# Reshaping a minibinder against a SUKH-3 immunity protein

An arginine on a surface loop was the most distinctive residue of this site, with two of the starting binder's aspartates and a phenylalanine gathered around it. It belonged to the target, a SUKH-3 immunity protein from an Actinomycetes toxin-antitoxin system. All structures and outcomes described here were computed predictions, and none was tested experimentally.

Target sequence: MTHIPDLAPYDYYPGAPDAVAIGWLDSSMPFTTGVCPQDVRDRLVSLGASPVRLMRGYHYCQFCLAVTEPPRRADGRFYEAPDVARGNGEIWLTGGDGTNFAAPALIGHYVDEHRYLPPGGFIEAVRVGVPTPGVAQR

Starting minibinder, 80 residues: NKNLSVKELVKIFRKEFVKLDQKYEDDEDDEDFRKELKKFYDKDMKEPVKKLSKEEKKEFRRELYYEFDYEILDELFEDN

Modelled complex:
Amino acid sequence: MTHIPDLAPYDYYPGAPDAVAIGWLDSSMPFTTGVCPQDVRDRLVSLGASPVRLMRGYHYCQFCLAVTEPPRRADGRFYEAPDVARGNGEIWLTGGDGTNFAAPALIGHYVDEHRYLPPGGFIEAVRVGVPTPGVAQR
Amino acid sequence: NKNLSVKELVKIFRKEFVKLDQKYEDDEDDEDFRKELKKFYDKDMKEPVKKLSKEEKKEFRRELYYEFDYEILDELFEDN
């Protein structure tokens, strides 16, 4: 997964609207932990079931890979597809102040399984914000 | 003369991967996408990756397999 610090400029998909990144975690980098409110968790799961910016392939959760340690060939390839959490696409939300937030669809997994606590501004955008208009499904 | 890091090379690959994914978003199969990705890799990635140390090459492939579909990558690297 591409690491982008929380609230840093989003730069993963070319030609995207201006946005700040949320939840672009990397297993080598620290992230804030805590209990995310249940209403926010439920909405993130719902939004992640119908993501935007779908692309070819999937992104595996690095934290699950590190725990399960699926067998690898000498060159780093897996012998077979890992049976770990994976995601495709993104969640785009516009908060009350007009800030666009871009998160990977896998963000709900990070919150539920790895105790990721998103920044408060994003939590508010999940509660009162709207899906960002004009973001392509694919 | 310039030696690109593993992280820089992954970023260059990602940028082109996503660009090609957008270019071929309406295709029902992956034939043209895979062909263009291979062309890009052979032209722009193969030489800088060759300059990496043995351990850096392993790290580069490991990082790609974390982020991208292994079937697409396996085809890309099939001459290994």
């Amino acid at each position: 997964m591409t690491h982008i610090p929380d609230l840093a400029p989003y730069d993963y998909y070319p030609g995207a609207p201006d946005a700040v990144a949320i939840g672009w975690l990397d297993s080598s980098m620290p992230f804030t932990t805590g209990v995310c409110p249940q209403d926010v968790r439920d909405r993130l799961v719902s939004l992640g079931a119908s993501p935007v910016r779908l692309m070819r392939g999937y992104h595996y959760c690095q934290f699950c890979l590190a725990v399960t340690e699926p067998p690898r060939r000498a060159d780093g390839r897996f012998y077979e597809a890992p049976d770990v959490a994976r995601g495709n696409g993104e969640i785009w939300l516009t908060g009350g102040d007009g800030t666009n937030f871009a998160a990977p669809a896998l963000i709900g997994h990070y919150v539920d399984e790895h105790r990721y606590l998103p920044p408060g501004g994003f939590i508010e955008a999940v509660r009162v914000g709207v899906p960002t208009p004009g973001v392509a499904q694919r | 003369n310039k030696n690109l890091s593993v992280k820089e090379l992954v970023k260059i690959f990602r940028k082109e991967f996503v660009k090609l994914d957008q270019k071929y978003e309406d295709d029902e199969d992956d034939e043209d996408f895979r062909k263009e990705l291979k062309k890009f890799y052979d032209k722009d990635m193969k030489e800088p990756v060759k300059k990496l140390s043995k351990e850096e090459k392993k790290e580069f492939r490991r990082e790609l397999y974390y982020e991208f579909d292994y079937e697409i990558l396996d085809e890309l690297f099939e001459d290994n």

That arginine was Arg56, and it formed salt bridges with binder Asp21 and Asp30. The binder's first helix also lay against target Tyr12, Tyr13 and Met55, while its third helix met target Leu65, Arg72, Asp75 and Arg77. In each round, a script made swaps in the parent, the best binder so far, and the variant was compared with that parent.

Round 1. Serine in place of Asp27 and aspartate in place of Asn80 left predicted binding essentially unchanged, so the parent stayed. Neither loop position had held a steady contact. The replacements only grazed target Arg56 and Arg77, respectively, apparently too lightly to matter.

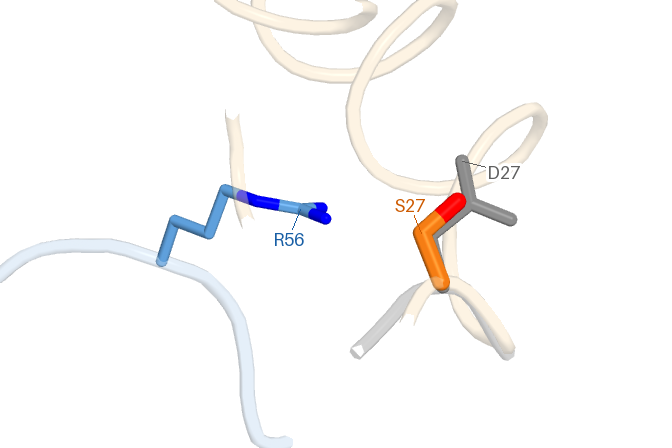
Serine (orange) in place of binder Asp27 (gray), with target Arg56 (blue). In every panel, a dashed line is a polar contact in that particular model; the text counts only contacts that most of the models share.

Round 2. Isoleucine in place of Val18 and phenylalanine in place of Arg61 gave a predicted gain, and both were kept. On the first helix, the larger isoleucine retained target Tyr13 and traded Pro14 for Tyr12. On the third, position 61 moved from target Asp75 to Arg77. A closer fit against the tyrosines or less positive charge near Arg77 could have helped.

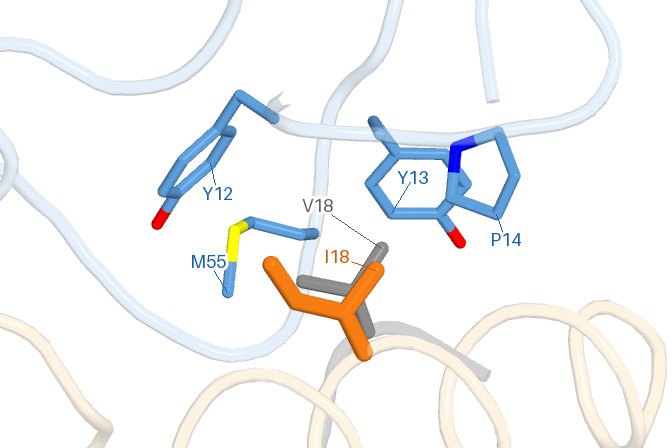
Isoleucine in place of Val18, with target Tyr12, Tyr13, Pro14 and Met55.

Round 3. With threonine in place of Ser5 and lysine in place of Glu25, the design ranked higher and became the parent. Position 5 had no steady contact either way. In the loop after the first helix, glutamate had only brushed target Arg138, whereas lysine rested against it and hydrogen-bonded to Tyr13 and the Leu54 backbone. Its long reach and donor group offered the likelier explanation, though the swap was not tested alone.

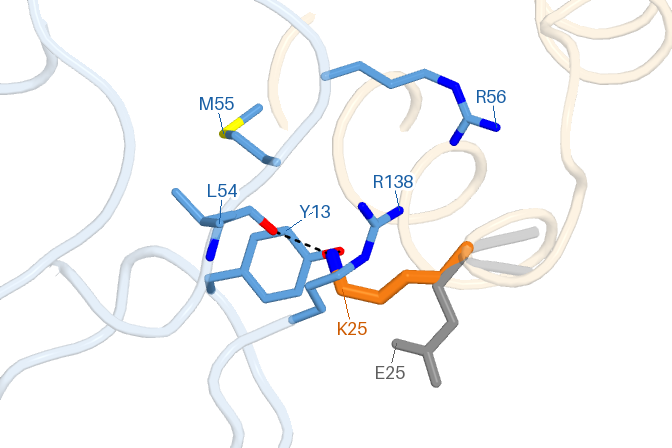
Lysine in place of Glu25, with target Tyr13, Leu54, Met55, Arg56 and Arg138.

Round 4. Proline in place of Asp21 and tyrosine in place of Phe61 brought a large predicted loss and were dropped. Asp21 had bonded to target Tyr13 and Arg56, while Phe61 had only skimmed Asp75. The variant could not be placed reliably on the target. Proline, which lacks charge and disrupts helices, was the stronger suspect.

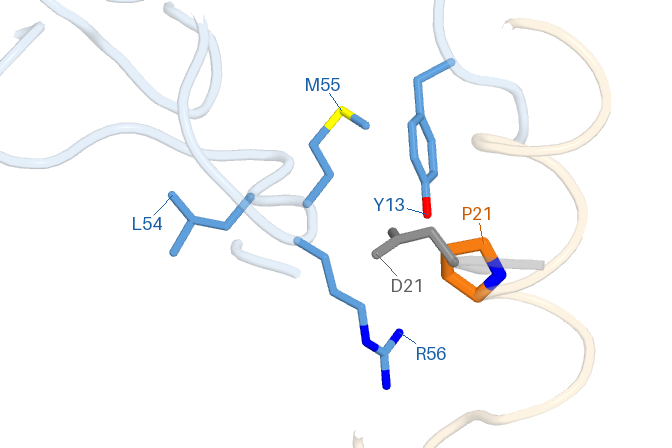
Proline in place of Asp21, overlaid on the parent's pose, with target Tyr13, Leu54, Met55 and Arg56.

Round 5. Valine in place of Ile18 and alanine in place of Lys25 sharply reduced predicted binding, and the parent stood. Valine still touched target Tyr12 and Tyr13. Alanine stayed against Arg138 but could not reproduce lysine's hydrogen bonds to Tyr13 and Leu54, and binder Gln22 lost its backbone bond to Tyr13. Those missing polar links probably contributed.

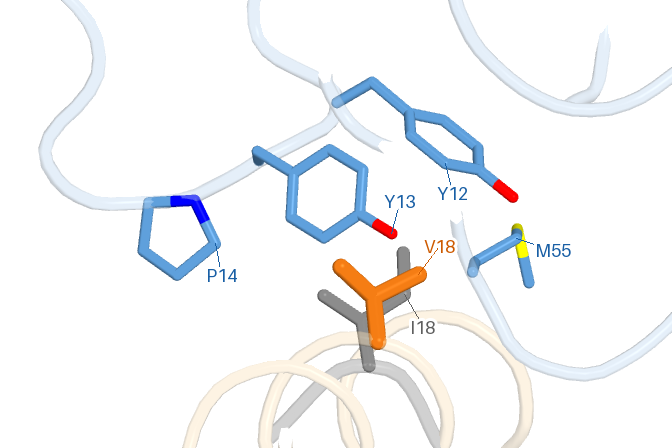
Valine in place of Ile18, with target Tyr12, Tyr13, Pro14 and Met55.

Round 6. Methionine in place of Phe68 ranked far lower and was discarded. Both loop side chains made only glancing contact near target Tyr58, yet the binder shifted, and its Asp21 and Gln22 lost their hydrogen bonds to target Tyr13. The rigid ring may have supported the binder's own shape better than flexible methionine could.

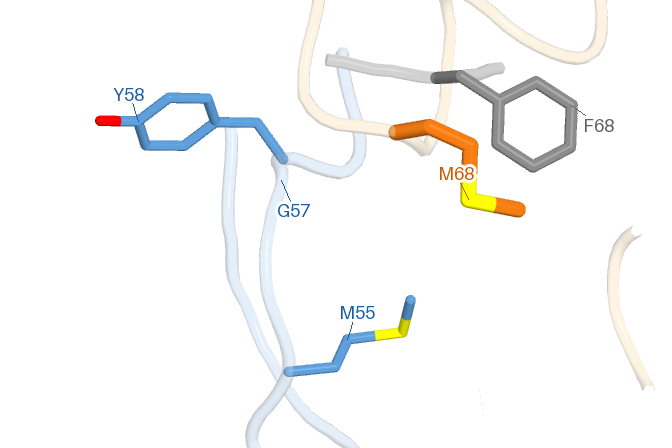
Methionine in place of Phe68, with target Met55, Gly57 and Tyr58.

Round 7. Valine in place of Ile18, with glutamine in place of Lys58, was predicted to impair binding, and neither was kept. Valine added target Pro14 to the tyrosine contacts. Glutamine, on the third helix, retained Asp75 and bonded to the Ala74 backbone. These local additions did not explain the loss, although elsewhere the binder let go of contacts with target Met1 and Gly57.

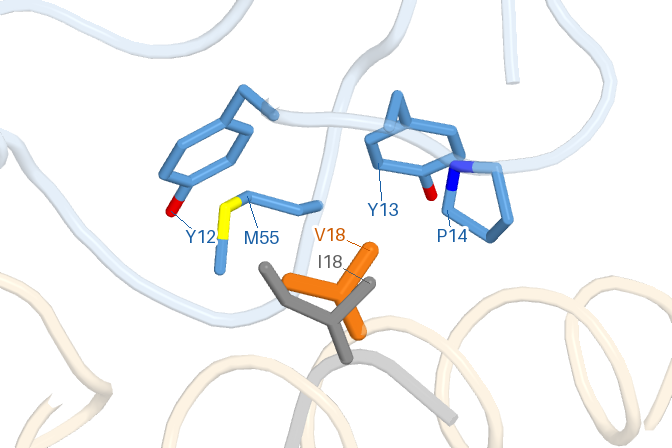
Valine in place of Ile18, beside target Tyr12, Tyr13, Pro14 and Met55.

Round 8. Tyrosine in place of Phe17 improved predicted binding and was carried forward. This first-helix ring stayed against target Met55 and gained a hydrogen bond to the Arg56 backbone. The backbones of binder Asp27 and Asp29 also engaged Arg56, while Asp21 gave up part of its hold. The added hydroxyl seemed to supply a polar link without sacrificing the ring's packing.

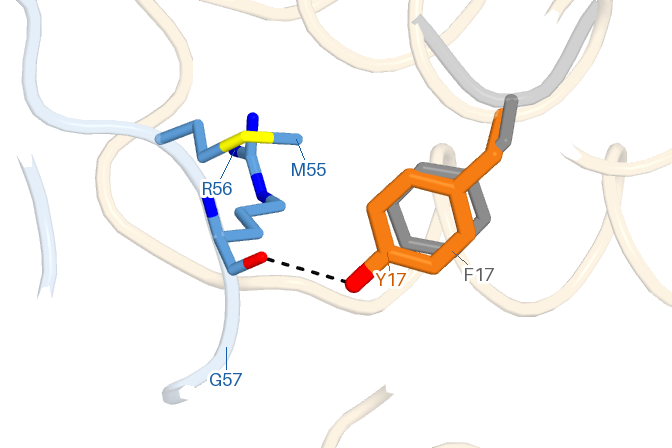
Tyrosine in place of Phe17, with target Met55, Arg56 and Gly57.

Round 9. Aspartate in place of binder Arg62 produced a predicted loss, leaving the parent as it was. The third-helix arginine had lain against target Arg72, and aspartate made a salt bridge there and touched Phe78. However, binder Asp27 and Asp29 lost their bonds to target Arg56, and binder Lys58 left Asp75. The attractive charge pair may not have repaid changes elsewhere.

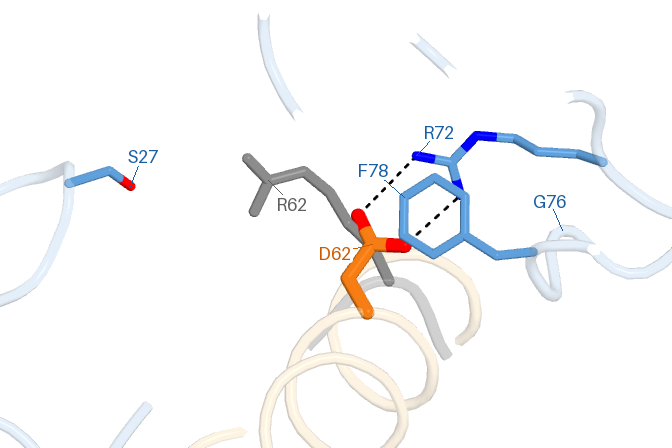
Aspartate in place of Arg62, with target Ser27, Arg72, Gly76 and Phe78.

Round 10. Tryptophan in place of binder Ile72 ranked about level with the parent and was not adopted. Isoleucine had touched target Arg56 from the fourth helix, while tryptophan found no lasting partner. Binder Asp27 and Asp29 again released Arg56, but Asp21 regained contacts there and Ile18 reached target Pro14, perhaps balancing the losses.

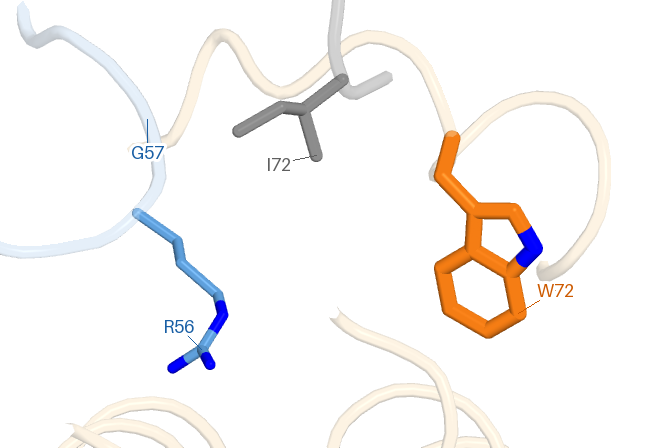
Tryptophan in place of Ile72, with target Arg56 and Gly57.

Round 11. Tyrosine in place of Arg14 and aspartate in place of Tyr65 greatly reduced predicted binding, and both were dropped. Position 14 moved from target Thr2 to Met1 and Tyr12. Aspartate bonded to the backbones of target Arg77 and Phe78, but removed the broad ring that had rested against them. Binder Asp21 and Gln22 also lost their bonds to target Tyr13. Either swap could have been responsible.

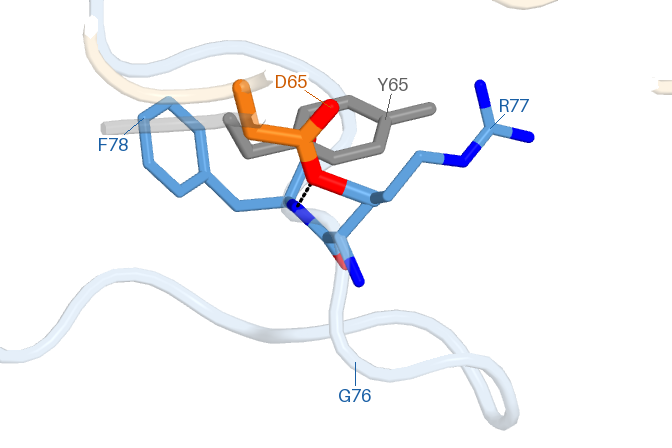
Aspartate in place of Tyr65, with target Gly76, Arg77 and Phe78.

Round 12. Leucine in place of Asp21 and serine in place of Tyr66 ranked far lower, so the parent remained. No trustworthy arrangement of the complex emerged, leaving only the old contacts as clues. Leucine could not replace the salt bridge to target Arg56, and serine was probably too small to cover target Gln62, Leu65 and Phe78 as tyrosine had.

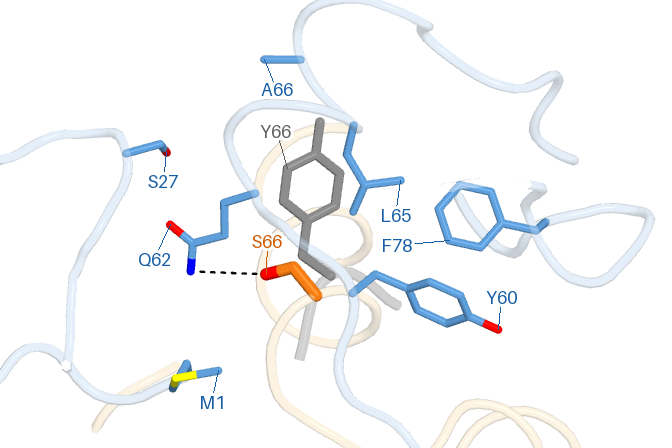
Serine in place of Tyr66, with target residues including Tyr60, Gln62, Leu65 and Phe78.

Round 13. Tyrosine in place of Phe33 caused a large predicted loss and was set aside. Either ring on the second helix lay against target Arg56, but with tyrosine, binder Asp21 and Gln22 lost their bonds to target Tyr13. Unlike at position 17, the hydroxyl found no hydrogen-bond partner on the target, and accommodating it may have disturbed nearby packing.

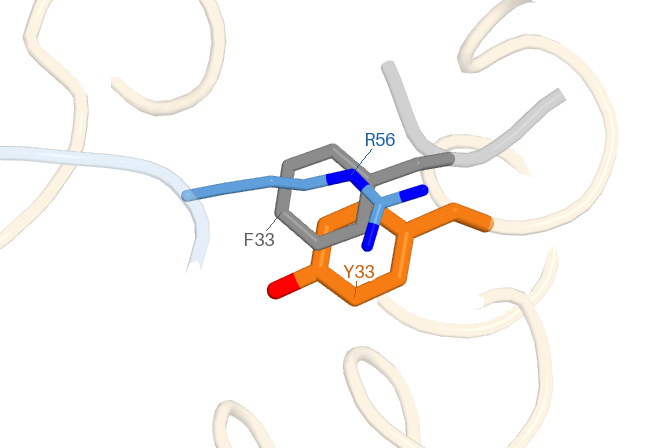
Tyrosine in place of Phe33, with target Arg56.

Round 14. Proline in place of Tyr70 was predicted to impair binding severely and was rejected. On the fourth helix, tyrosine had nestled against target Tyr60 and the stretch from Phe78 to Pro82, with hydrogen bonds to Tyr60 and the Tyr79 backbone. Proline kept only Phe78, and the binder shifted, suggesting that an anchor had been removed.

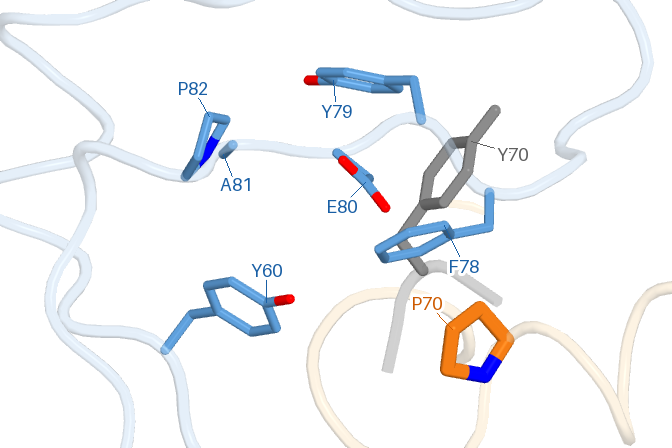
Proline in place of Tyr70, with target Tyr60 and Phe78 through Pro82.

Round 15. With glutamate in place of Asp29 and isoleucine in place of Glu63, the design ranked lower and was not kept. Loop position 29 went from a backbone hydrogen bond with target Arg56 to a marginal touch, while position 63 had no steady contact before or after. That bond had also vanished in round 10 without a net penalty, so the cause remained unclear.

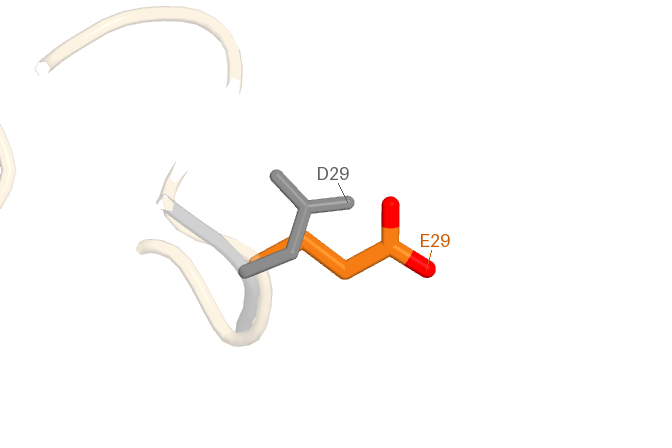
Glutamate in place of Asp29, with no target residue near enough to show.

Round 16. Glutamate in place of Tyr70 gave a large predicted loss, and the parent held. It hydrogen-bonded to target Tyr60 and touched Phe78 and Ala81, but lost Tyr79, Glu80 and Pro82. Since helix-friendly glutamate also fared poorly, the missing aromatic ring was a likelier common cause than proline's backbone constraints.

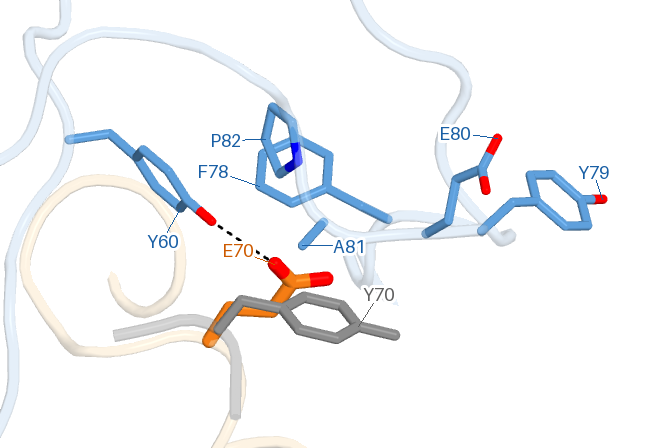
Glutamate in place of Tyr70, with target Tyr60 and Phe78 through Pro82.

The best design came from round 8 and ranked far higher than the start, with a confidently predicted interface. It carried Thr5, Tyr17, Ile18, Lys25 and Phe61.

Final sequence: NKNLTVKELVKIFRKEYIKLDQKYKDDEDDEDFRKELKKFYDKDMKEPVKKLSKEEKKEFFRELYYEFDYEILDELFEDN

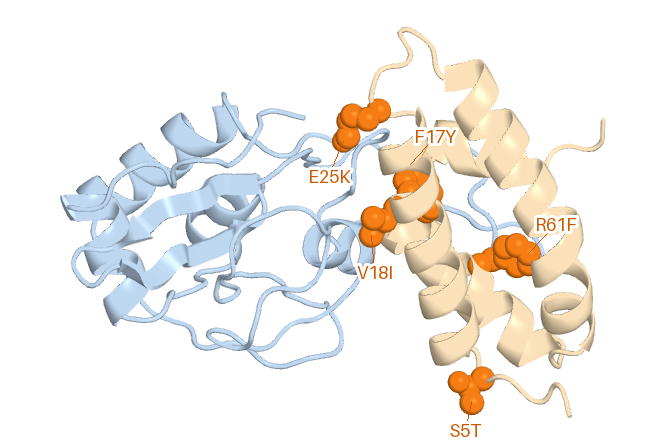
The final complex, with the target pale blue, the binder pale orange and side chains that differ from the start as orange spheres.

Around target Tyr13, Met55 and Arg56, the predictions favored packing combined with well-placed polar groups. On the binder, that meant tyrosine at 17 to reach the target backbone, aspartate at 21 and 30 for the salt bridges, and phenylalanine at 33. Isoleucine at 18 and a long hydrogen-bond donor at 25 also appeared useful, although only Tyr17 showed a predicted gain on its own.

Along the target loop from Asp75 to Pro82, the predictions favored broad aromatic side chains. Binder Tyr70 had the clearest support, while the evidence for Phe61, Tyr65 and Tyr66 came from paired swaps. They argued against proline in the contacting helices, a hydroxyl at 33, methionine at 68, and trading large side chains for acids even where a new bond formed. Many of the largest predicted losses shared one feature to avoid: broken hydrogen bonds to target Tyr13.